Biochemist: A lysine stands out at this site, on a strand of the target with the binder's CDR3 gathered around it. The target is a bacterial dihydroneopterin aldolase and the binder is a nanobody, each numbered sequentially along its chain.

Target: MIEFDINGIKLYGFHGLYERERELGQFFKIDISYIMKKGKPYPDYTEVIKTATDVFLEHKYHYLEDVADALCDKILSLFHVESVKIRVTKLHPPLNIDVENVSCTVEKRK

Starting nanobody: QVQLVESGGGLVQAGGSLRLSCAASGRTDSILQAGWFRQAPGKEREFVAVVNGLGGASDYAHSVKGRFTISRDNAKNTVYLQMNSLKPEDTAVYYCAVDDLDSTSPSFGYWGQGTQVTVSS

The predicted pose of the binder on its target:
Amino acid sequence: MIEFDINGIKLYGFHGLYERERELGQFFKIDISYIMKKGKPYPDYTEVIKTATDVFLEHKYHYLEDVADALCDKILSLFHVESVKIRVTKLHPPLNIDVENVSCTVEKRK
Amino acid sequence: QVQLVESGGGLVQAGGSLRLSCAASGRTDSILQAGWFRQAPGKEREFVAVVNGLGGASDYAHSVKGRFTISRDNAKNTVYLQMNSLKPEDTAVYYCAVDDLDSTSPSFGYWGQGTQVTVSS
């Protein structure tokens, strides 16, 4: 099997449970892994990145889980992959506690 | 490396308009997002607007939504901020910023020098 990884896509976005997060925004990191289908053309990874950046900004979600879920669904629908795994990280969550970041990982298969 | 040069700032009366430009040069083929931020004296730098490199999706801070428009011209490697219905509280230094795939920082990777916008009442 062939796994392709796109790590560290940094995007400014407006996801979060708090209204200020959805209004003011913050930085996120997106990590994408996908398993290629045998006998199919390899996905153009620049098109995978473009798709991820568009999906990421199209909607404002309260939960990281839903961001990662939407990214997985869109990539599965557009590209010849067996599976995709997405990790979405808030790089500096607006918390009053000493936490470096928070992240959610979602994996989906066809 | 990416280099950014802002222009178009100045003094304008309340209710007026300005258009800011941000010319990008260097390795511009890796830019994922471009944005505008601003900083008033004694305040923290705040988000104004962001636009994706491909697809063109954009978003805005609540305080400027409906008045400001971000756009980009990929042929000229330039990002614009059209500012209409300006208010005294829009007075700030405006910074253009871009990011690419190689940045792990919790900030945009490349910043311009800033351009001053002053809105008088």

Structural biologist: That lysine is target K10. Nearby are the target's aromatic Y12, F14 and F27, and a helix bearing T53, D54 and L57 that faces CDR2. Every structure and outcome here comes from prediction, with no binding measured.

Biochemist: Each step changes the running best, initially the starting nanobody. What does S103D do in CDR3?

Structural biologist: It is predicted to weaken binding. The serine hydrogen-bonds to target K10. Aspartate might seem a natural partner for lysine, but the variant has no reliable placement, so no salt bridge can be claimed.

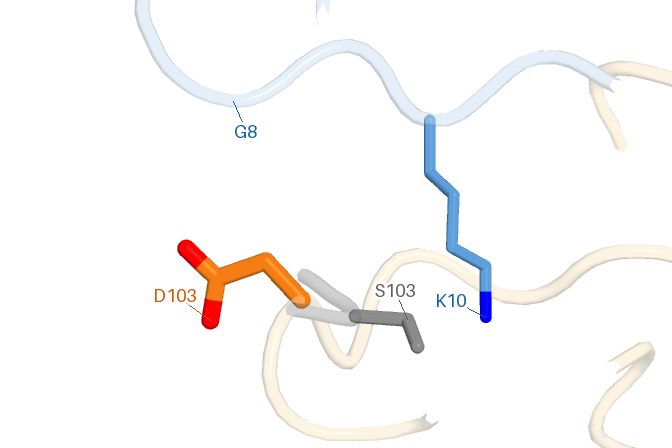
S103D near target G8 and K10, with the old side chain gray, the new one orange and target residues blue. The close-ups each come from a single predicted structure, whose polar contacts are dashed; only those that persist from model to model count as bonds in the text.

Biochemist: And Q33L, in CDR1?

Structural biologist: Predicted binding is reduced. Glutamine lies against target L11 and Y12 and hydrogen-bonds to the Y12 backbone. Leucine cannot make that bond, which may be why the binding mode becomes uncertain.

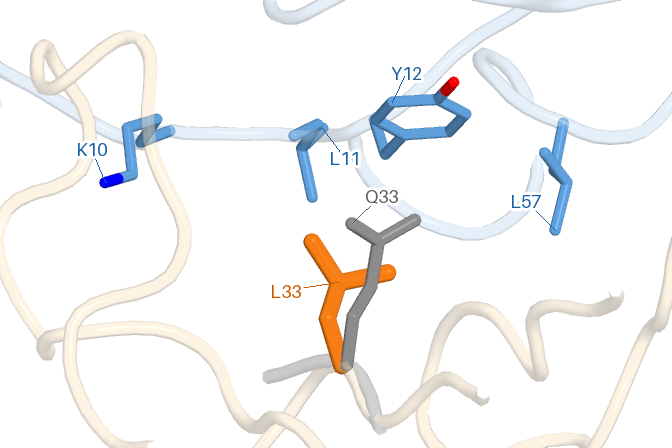
Q33L, overlaid on the earlier pose, with target K10, L11, Y12 and L57.

Biochemist: What about L54N in CDR2?

Structural biologist: It is inferior by the score. Leucine rests on target K50, whose long carbon chain offers a nonpolar surface. The shorter, polar asparagine probably covers it poorly, though its position cannot be trusted.

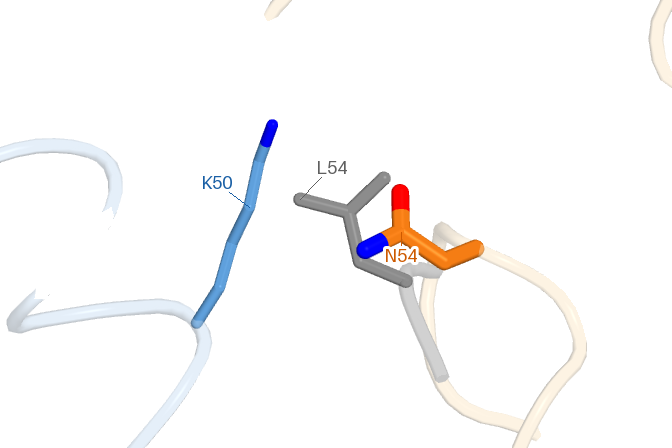
L54N beside target K50.

Biochemist: How does S107W fare in CDR3?

Structural biologist: It is predicted to destabilize the complex. The serine's backbone hydrogen bond to target K10 disappears, and tryptophan only grazes target F27. A larger side chain may shift the loop enough to spoil a bond made by its main chain.

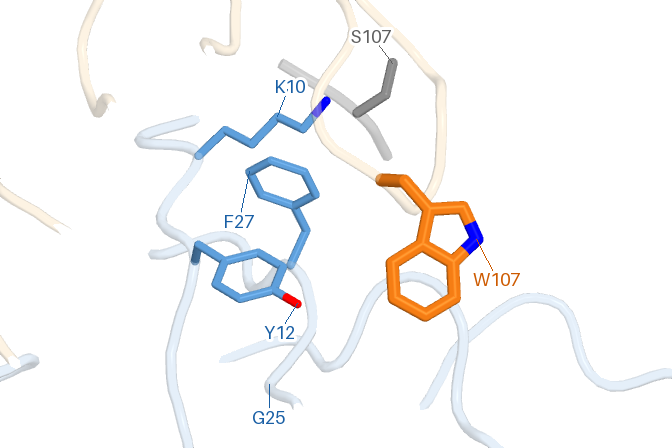
S107W with target K10, Y12, G25 and F27.

Biochemist: What happens with G55N+D99A, in CDR2 and CDR3?

Structural biologist: Predicted binding is sharply reduced, with no dependable pose. The glycine skims target K50 and D54, while the aspartate forms a salt bridge with target K10. Alanine cannot keep that bridge and asparagine may strain a turn, but their effects cannot be separated.

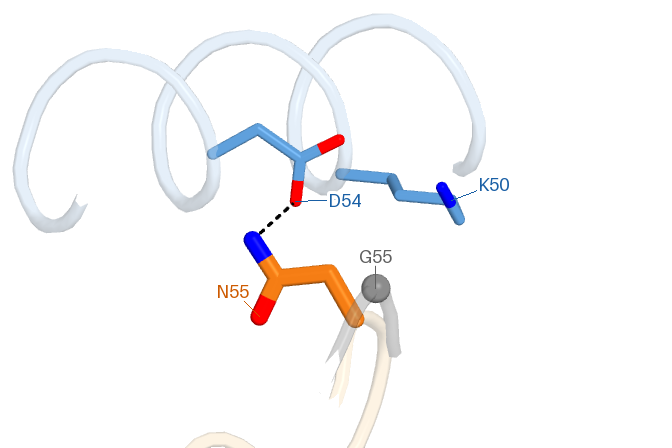
G55N near target K50 and D54.

Biochemist: And S58T+F108W+G109A, across the same two loops?

Structural biologist: This is predicted to strengthen binding and becomes the running best. Binder W108 sits on target Y12 and F27 as phenylalanine did, perhaps covering them better with its broader ring. Threonine, like serine, just brushes target L57, and alanine loses glycine's faint touch on target K10. Binder A57 now meets target D54, and binder K65 is no longer close to the like-charged target K60. No single substitution can take the credit.

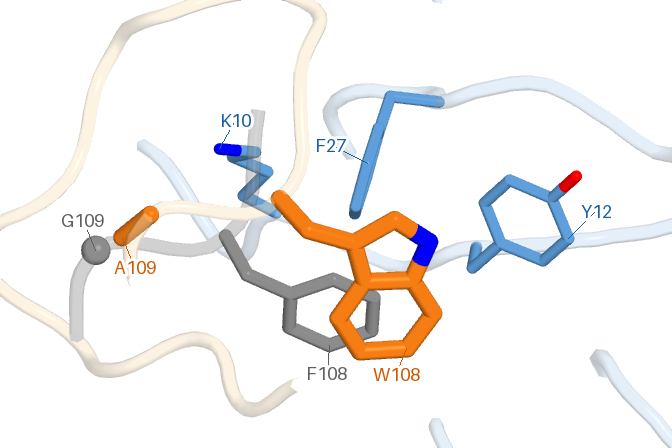
F108W and G109A with target K10, Y12 and F27.

Biochemist: With those carried forward, what does N52D+P106E+W108F do?

Structural biologist: It is predicted to weaken binding greatly, and the arrangement becomes uncertain. Binder N52 hydrogen-bonds to target D54 and the T53 backbone; aspartate loses the donor amide and would face another acid. The step also removes the proline resting on target H92 and shrinks the ring over target Y12 and F27. Any of these could contribute.

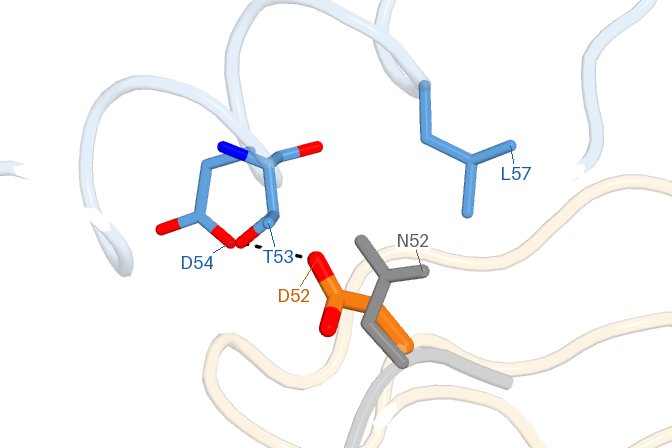
N52D with target T53, D54 and L57.

Biochemist: What of V50P+P106Y, in CDR2 and CDR3?

Structural biologist: It is far inferior by the score, with no credible pose. The valine nestles against target F14 and L57, and the proline against target H92. Adding one proline and removing another could distort both regions.

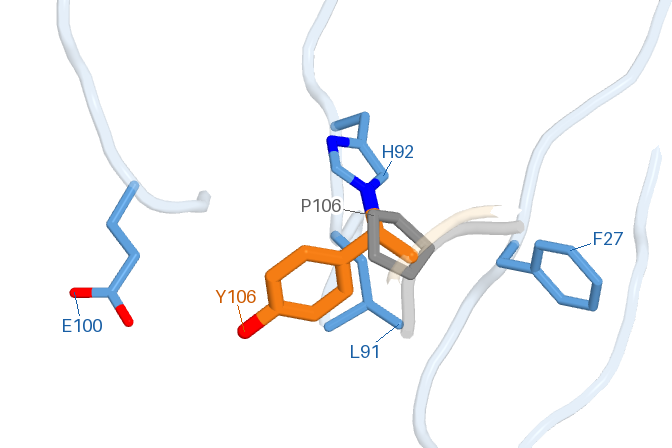
P106Y with target F27, L91, H92 and E100.

Biochemist: And D59F+W108L, also in CDR2 and CDR3?

Structural biologist: The pair is predicted to destabilize the complex severely, leaving its geometry unresolved. The aspartate touches target F14 and pairs with target K60. Phenylalanine offers no polar bonding there, while leucine removes the ring lying on target Y12 and F27. Either loss might matter.

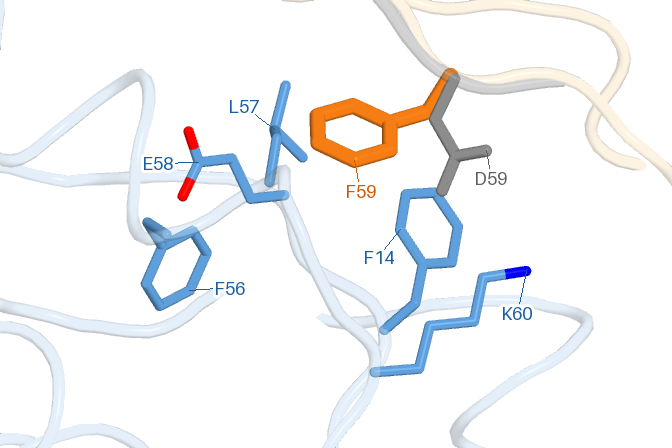
D59F, overlaid on the earlier pose, with target F14, F56, L57, E58 and K60.

Biochemist: How about D100P+S103D within CDR3?

Structural biologist: Predicted binding is greatly reduced, and the nanobody is not reliably placed. Binder D100 has no stable target contact, but proline could restrict the loop. S103D again replaces a hydrogen-bond partner of target K10, and was already unfavorable alone in the starting design.

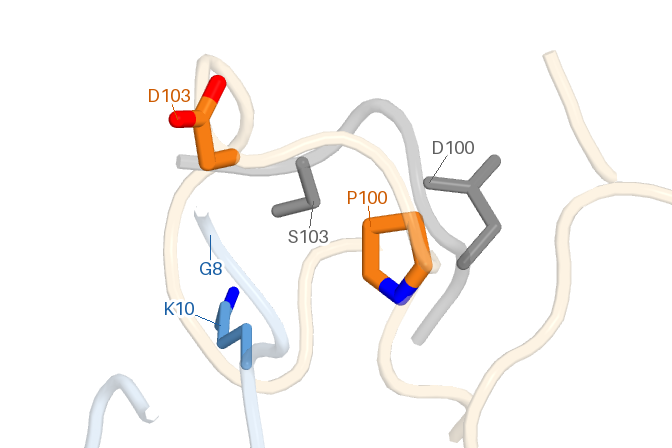
S103D and D100P, overlaid on the earlier pose, with target G8 and K10.

Biochemist: What comes of D59E+S105T+S107N?

Structural biologist: It is inferior by the score. Glutamate keeps the contact with target F14 and the salt bridge to target K60, and threonine keeps a backbone bond to target K10. Asparagine loses that bond at binder position 107. Binder Q33 also stops packing on target Y12, and binder N52 lets go of target T53. These losses seem to outweigh a new salt bridge from binder E44 to target R20.

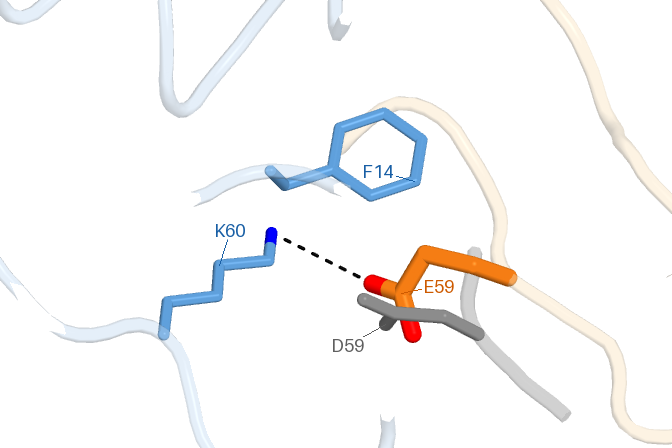
D59E with target F14 and K60.

Biochemist: And S103D+S107K?

Structural biologist: That is predicted to weaken binding substantially. Both serines hydrogen-bond to target K10, and the new lysine could repel it. With no trustworthy pose, that remains a guess.

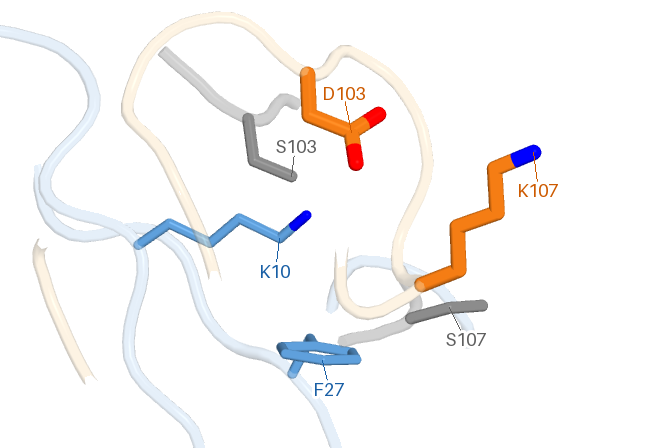
S107K and S103D with target K10 and F27.

Biochemist: What does D59Q do in CDR2?

Structural biologist: Predicted binding is greatly improved, making this the running best. The salt bridge to target K60 goes, but glutamine lies against target F14, L57 and K60 and hydrogen-bonds to the L57 backbone. Binder A57 also gains contact with target E58. The amide probably matters beyond its reach: glutamate is as long but cannot donate that bond, and neither can phenylalanine, although both came with other substitutions.

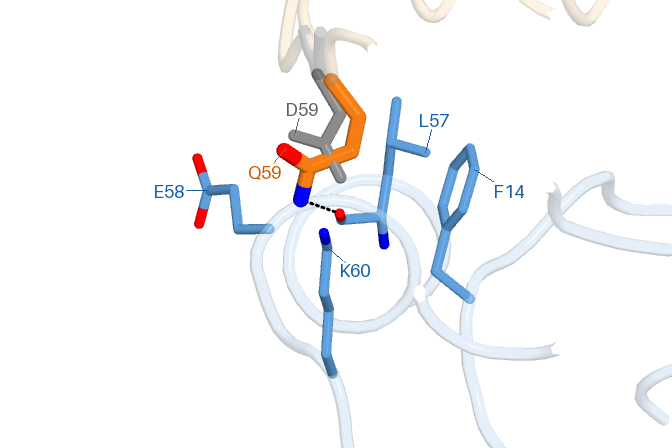
D59Q with target F14, L57, E58 and K60.

Biochemist: With Q59 in place, how does L32G+G56E fare in CDR1 and CDR2?

Structural biologist: It is much inferior by the score, and no clear binding mode emerges. Glycine removes the side chain resting on target L11. Glutamate puts an acid where binder G56 skirts target D54. Lost packing and repulsion are both plausible causes.

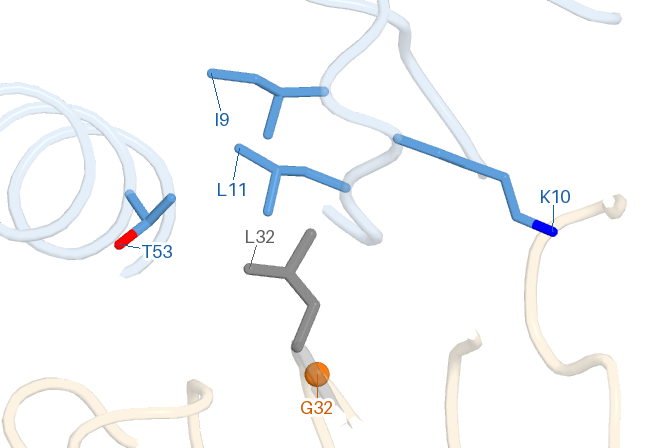
L32G, overlaid on the earlier pose, with target I9, K10, L11 and T53.

Biochemist: What about S103R+S107Y?

Structural biologist: It is predicted to destabilize the complex markedly. Both serines' bonds to target K10 vanish: arginine bonds to the backbone of target G8, and tyrosine to target H92. The nanobody shifts, and binder Q33 leaves target L11 and Y12. Binder Q33 and D102 form new bonds to target K10, but these apparently do not compensate.

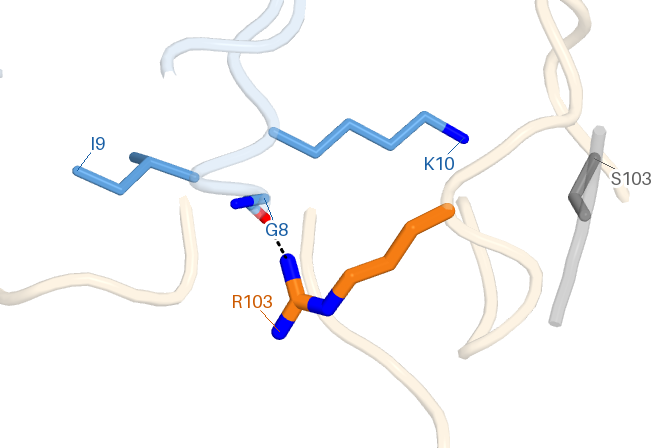
S103R with target G8, I9 and K10, the old binder overlaid on the new pose.

Biochemist: And A34S+G53A, in CDR1 and CDR2?

Structural biologist: It is superior by the score and becomes the running best. Neither position holds a lasting target contact before or after, so contacts do not explain the gain. The substitutions might steady the neighboring binder Q33 and N52.

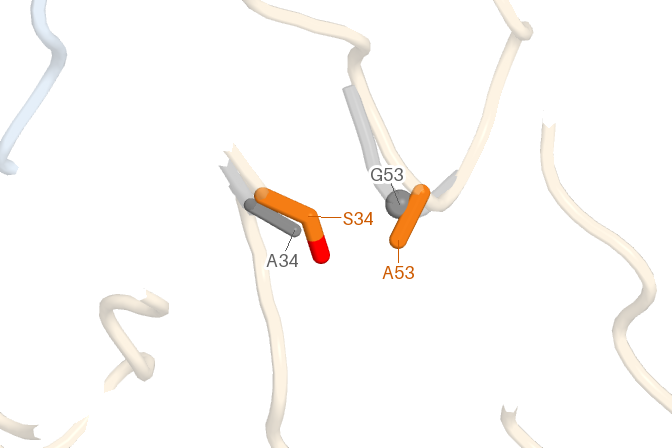
A34S and G53A, with no target residue close enough to be drawn.

Biochemist: On that background, what does D99N do in CDR3?

Structural biologist: Predicted binding is essentially unchanged, and the running best keeps D99. Asparagine trades the salt bridge with target K10 for a hydrogen bond to its backbone and still touches target F27. Binder F37 loses contact with target Y12, and binder Q59 with target K60. The charge seems dispensable when another polar bond replaces it, something the earlier alanine side chain could not offer.

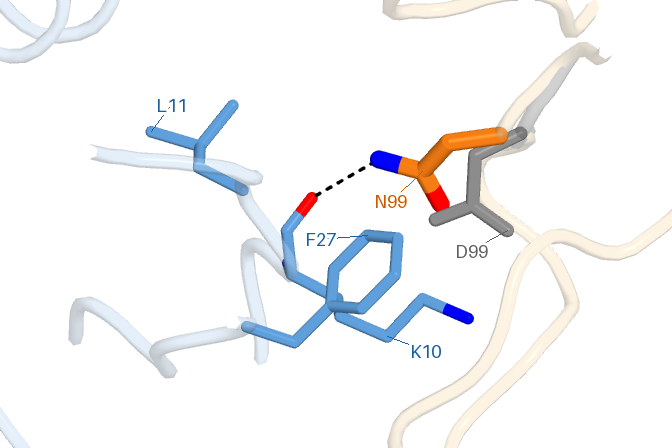
D99N with target K10, L11 and F27.

Biochemist: What happens with L32Q+G55N?

Structural biologist: Predicted binding is strongly reduced. Glutamine loses leucine's contact with target L11, while asparagine gains a hydrogen bond to target D54. Binder Q33 and F37 stop packing on target Y12, and binder V50 on target L57. Binder Q33 gains a bond to the backbone of target K10, and binder L54 meets target T53, but the lost nonpolar contacts probably count for more. Neither substitution is tested alone.

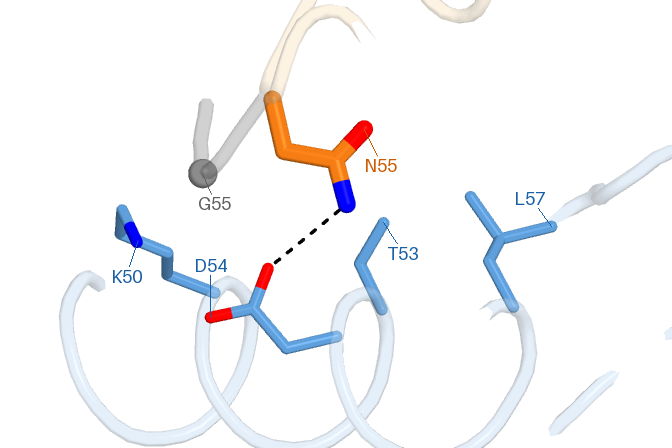
G55N with target K50, T53, D54 and L57.

Biochemist: Which design comes out best overall?

Structural biologist: The one carrying A34S+G53A+S58T+D59Q+F108W+G109A. Its predicted binding is greatly improved over the start, and its interface is modelled with confidence.

Final nanobody: QVQLVESGGGLVQAGGSLRLSCAASGRTDSILQSGWFRQAPGKEREFVAVVNALGGATQYAHSVKGRFTISRDNAKNTVYLQMNSLKPEDTAVYYCAVDDLDSTSPSWAYWGQGTQVTVSS

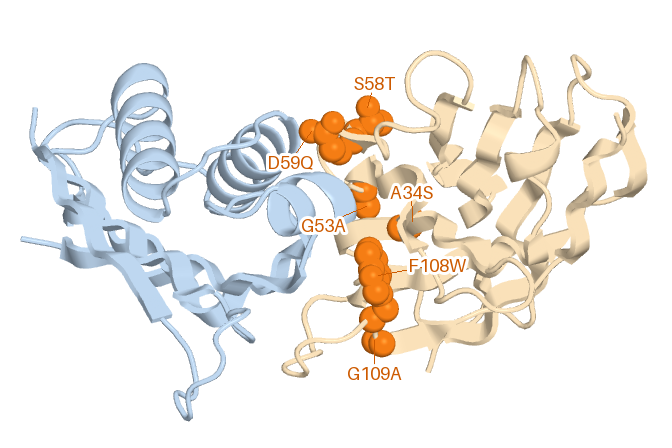
The whole final complex, with the target pale blue, the binder pale orange and side chains that differ from the start as orange spheres.

Biochemist: So what does this target want from a binder?

Structural biologist: Around target K10, the predictions favor small polar residues in CDR3: serines at binder 103 and 107, with backbone bonds from 105 and 107, and aspartate or asparagine at 99. Over the target's aromatic patch they favor binder F37, F47, V50 and W108, with binder P106 against target L91 and H92, though these are not tested singly.

They also favor amides that bond to the target's backbone: binder Q33 to target Y12, binder N52 to target T53 and, with the clearest gain, binder Q59 to target L57. Leucines at binder 32 and 54 cover target L11 and K50.

The predictions argue against charge or bulk at binder 103 and 107 and against nonpolar replacement of Q33. Replacing binder G55 or G56 also looks risky, on evidence from combined substitutions only. A salt bridge is not automatically the preferred contact here, since a neutral amide is predicted to match it at binder 99 and far surpass it at 59.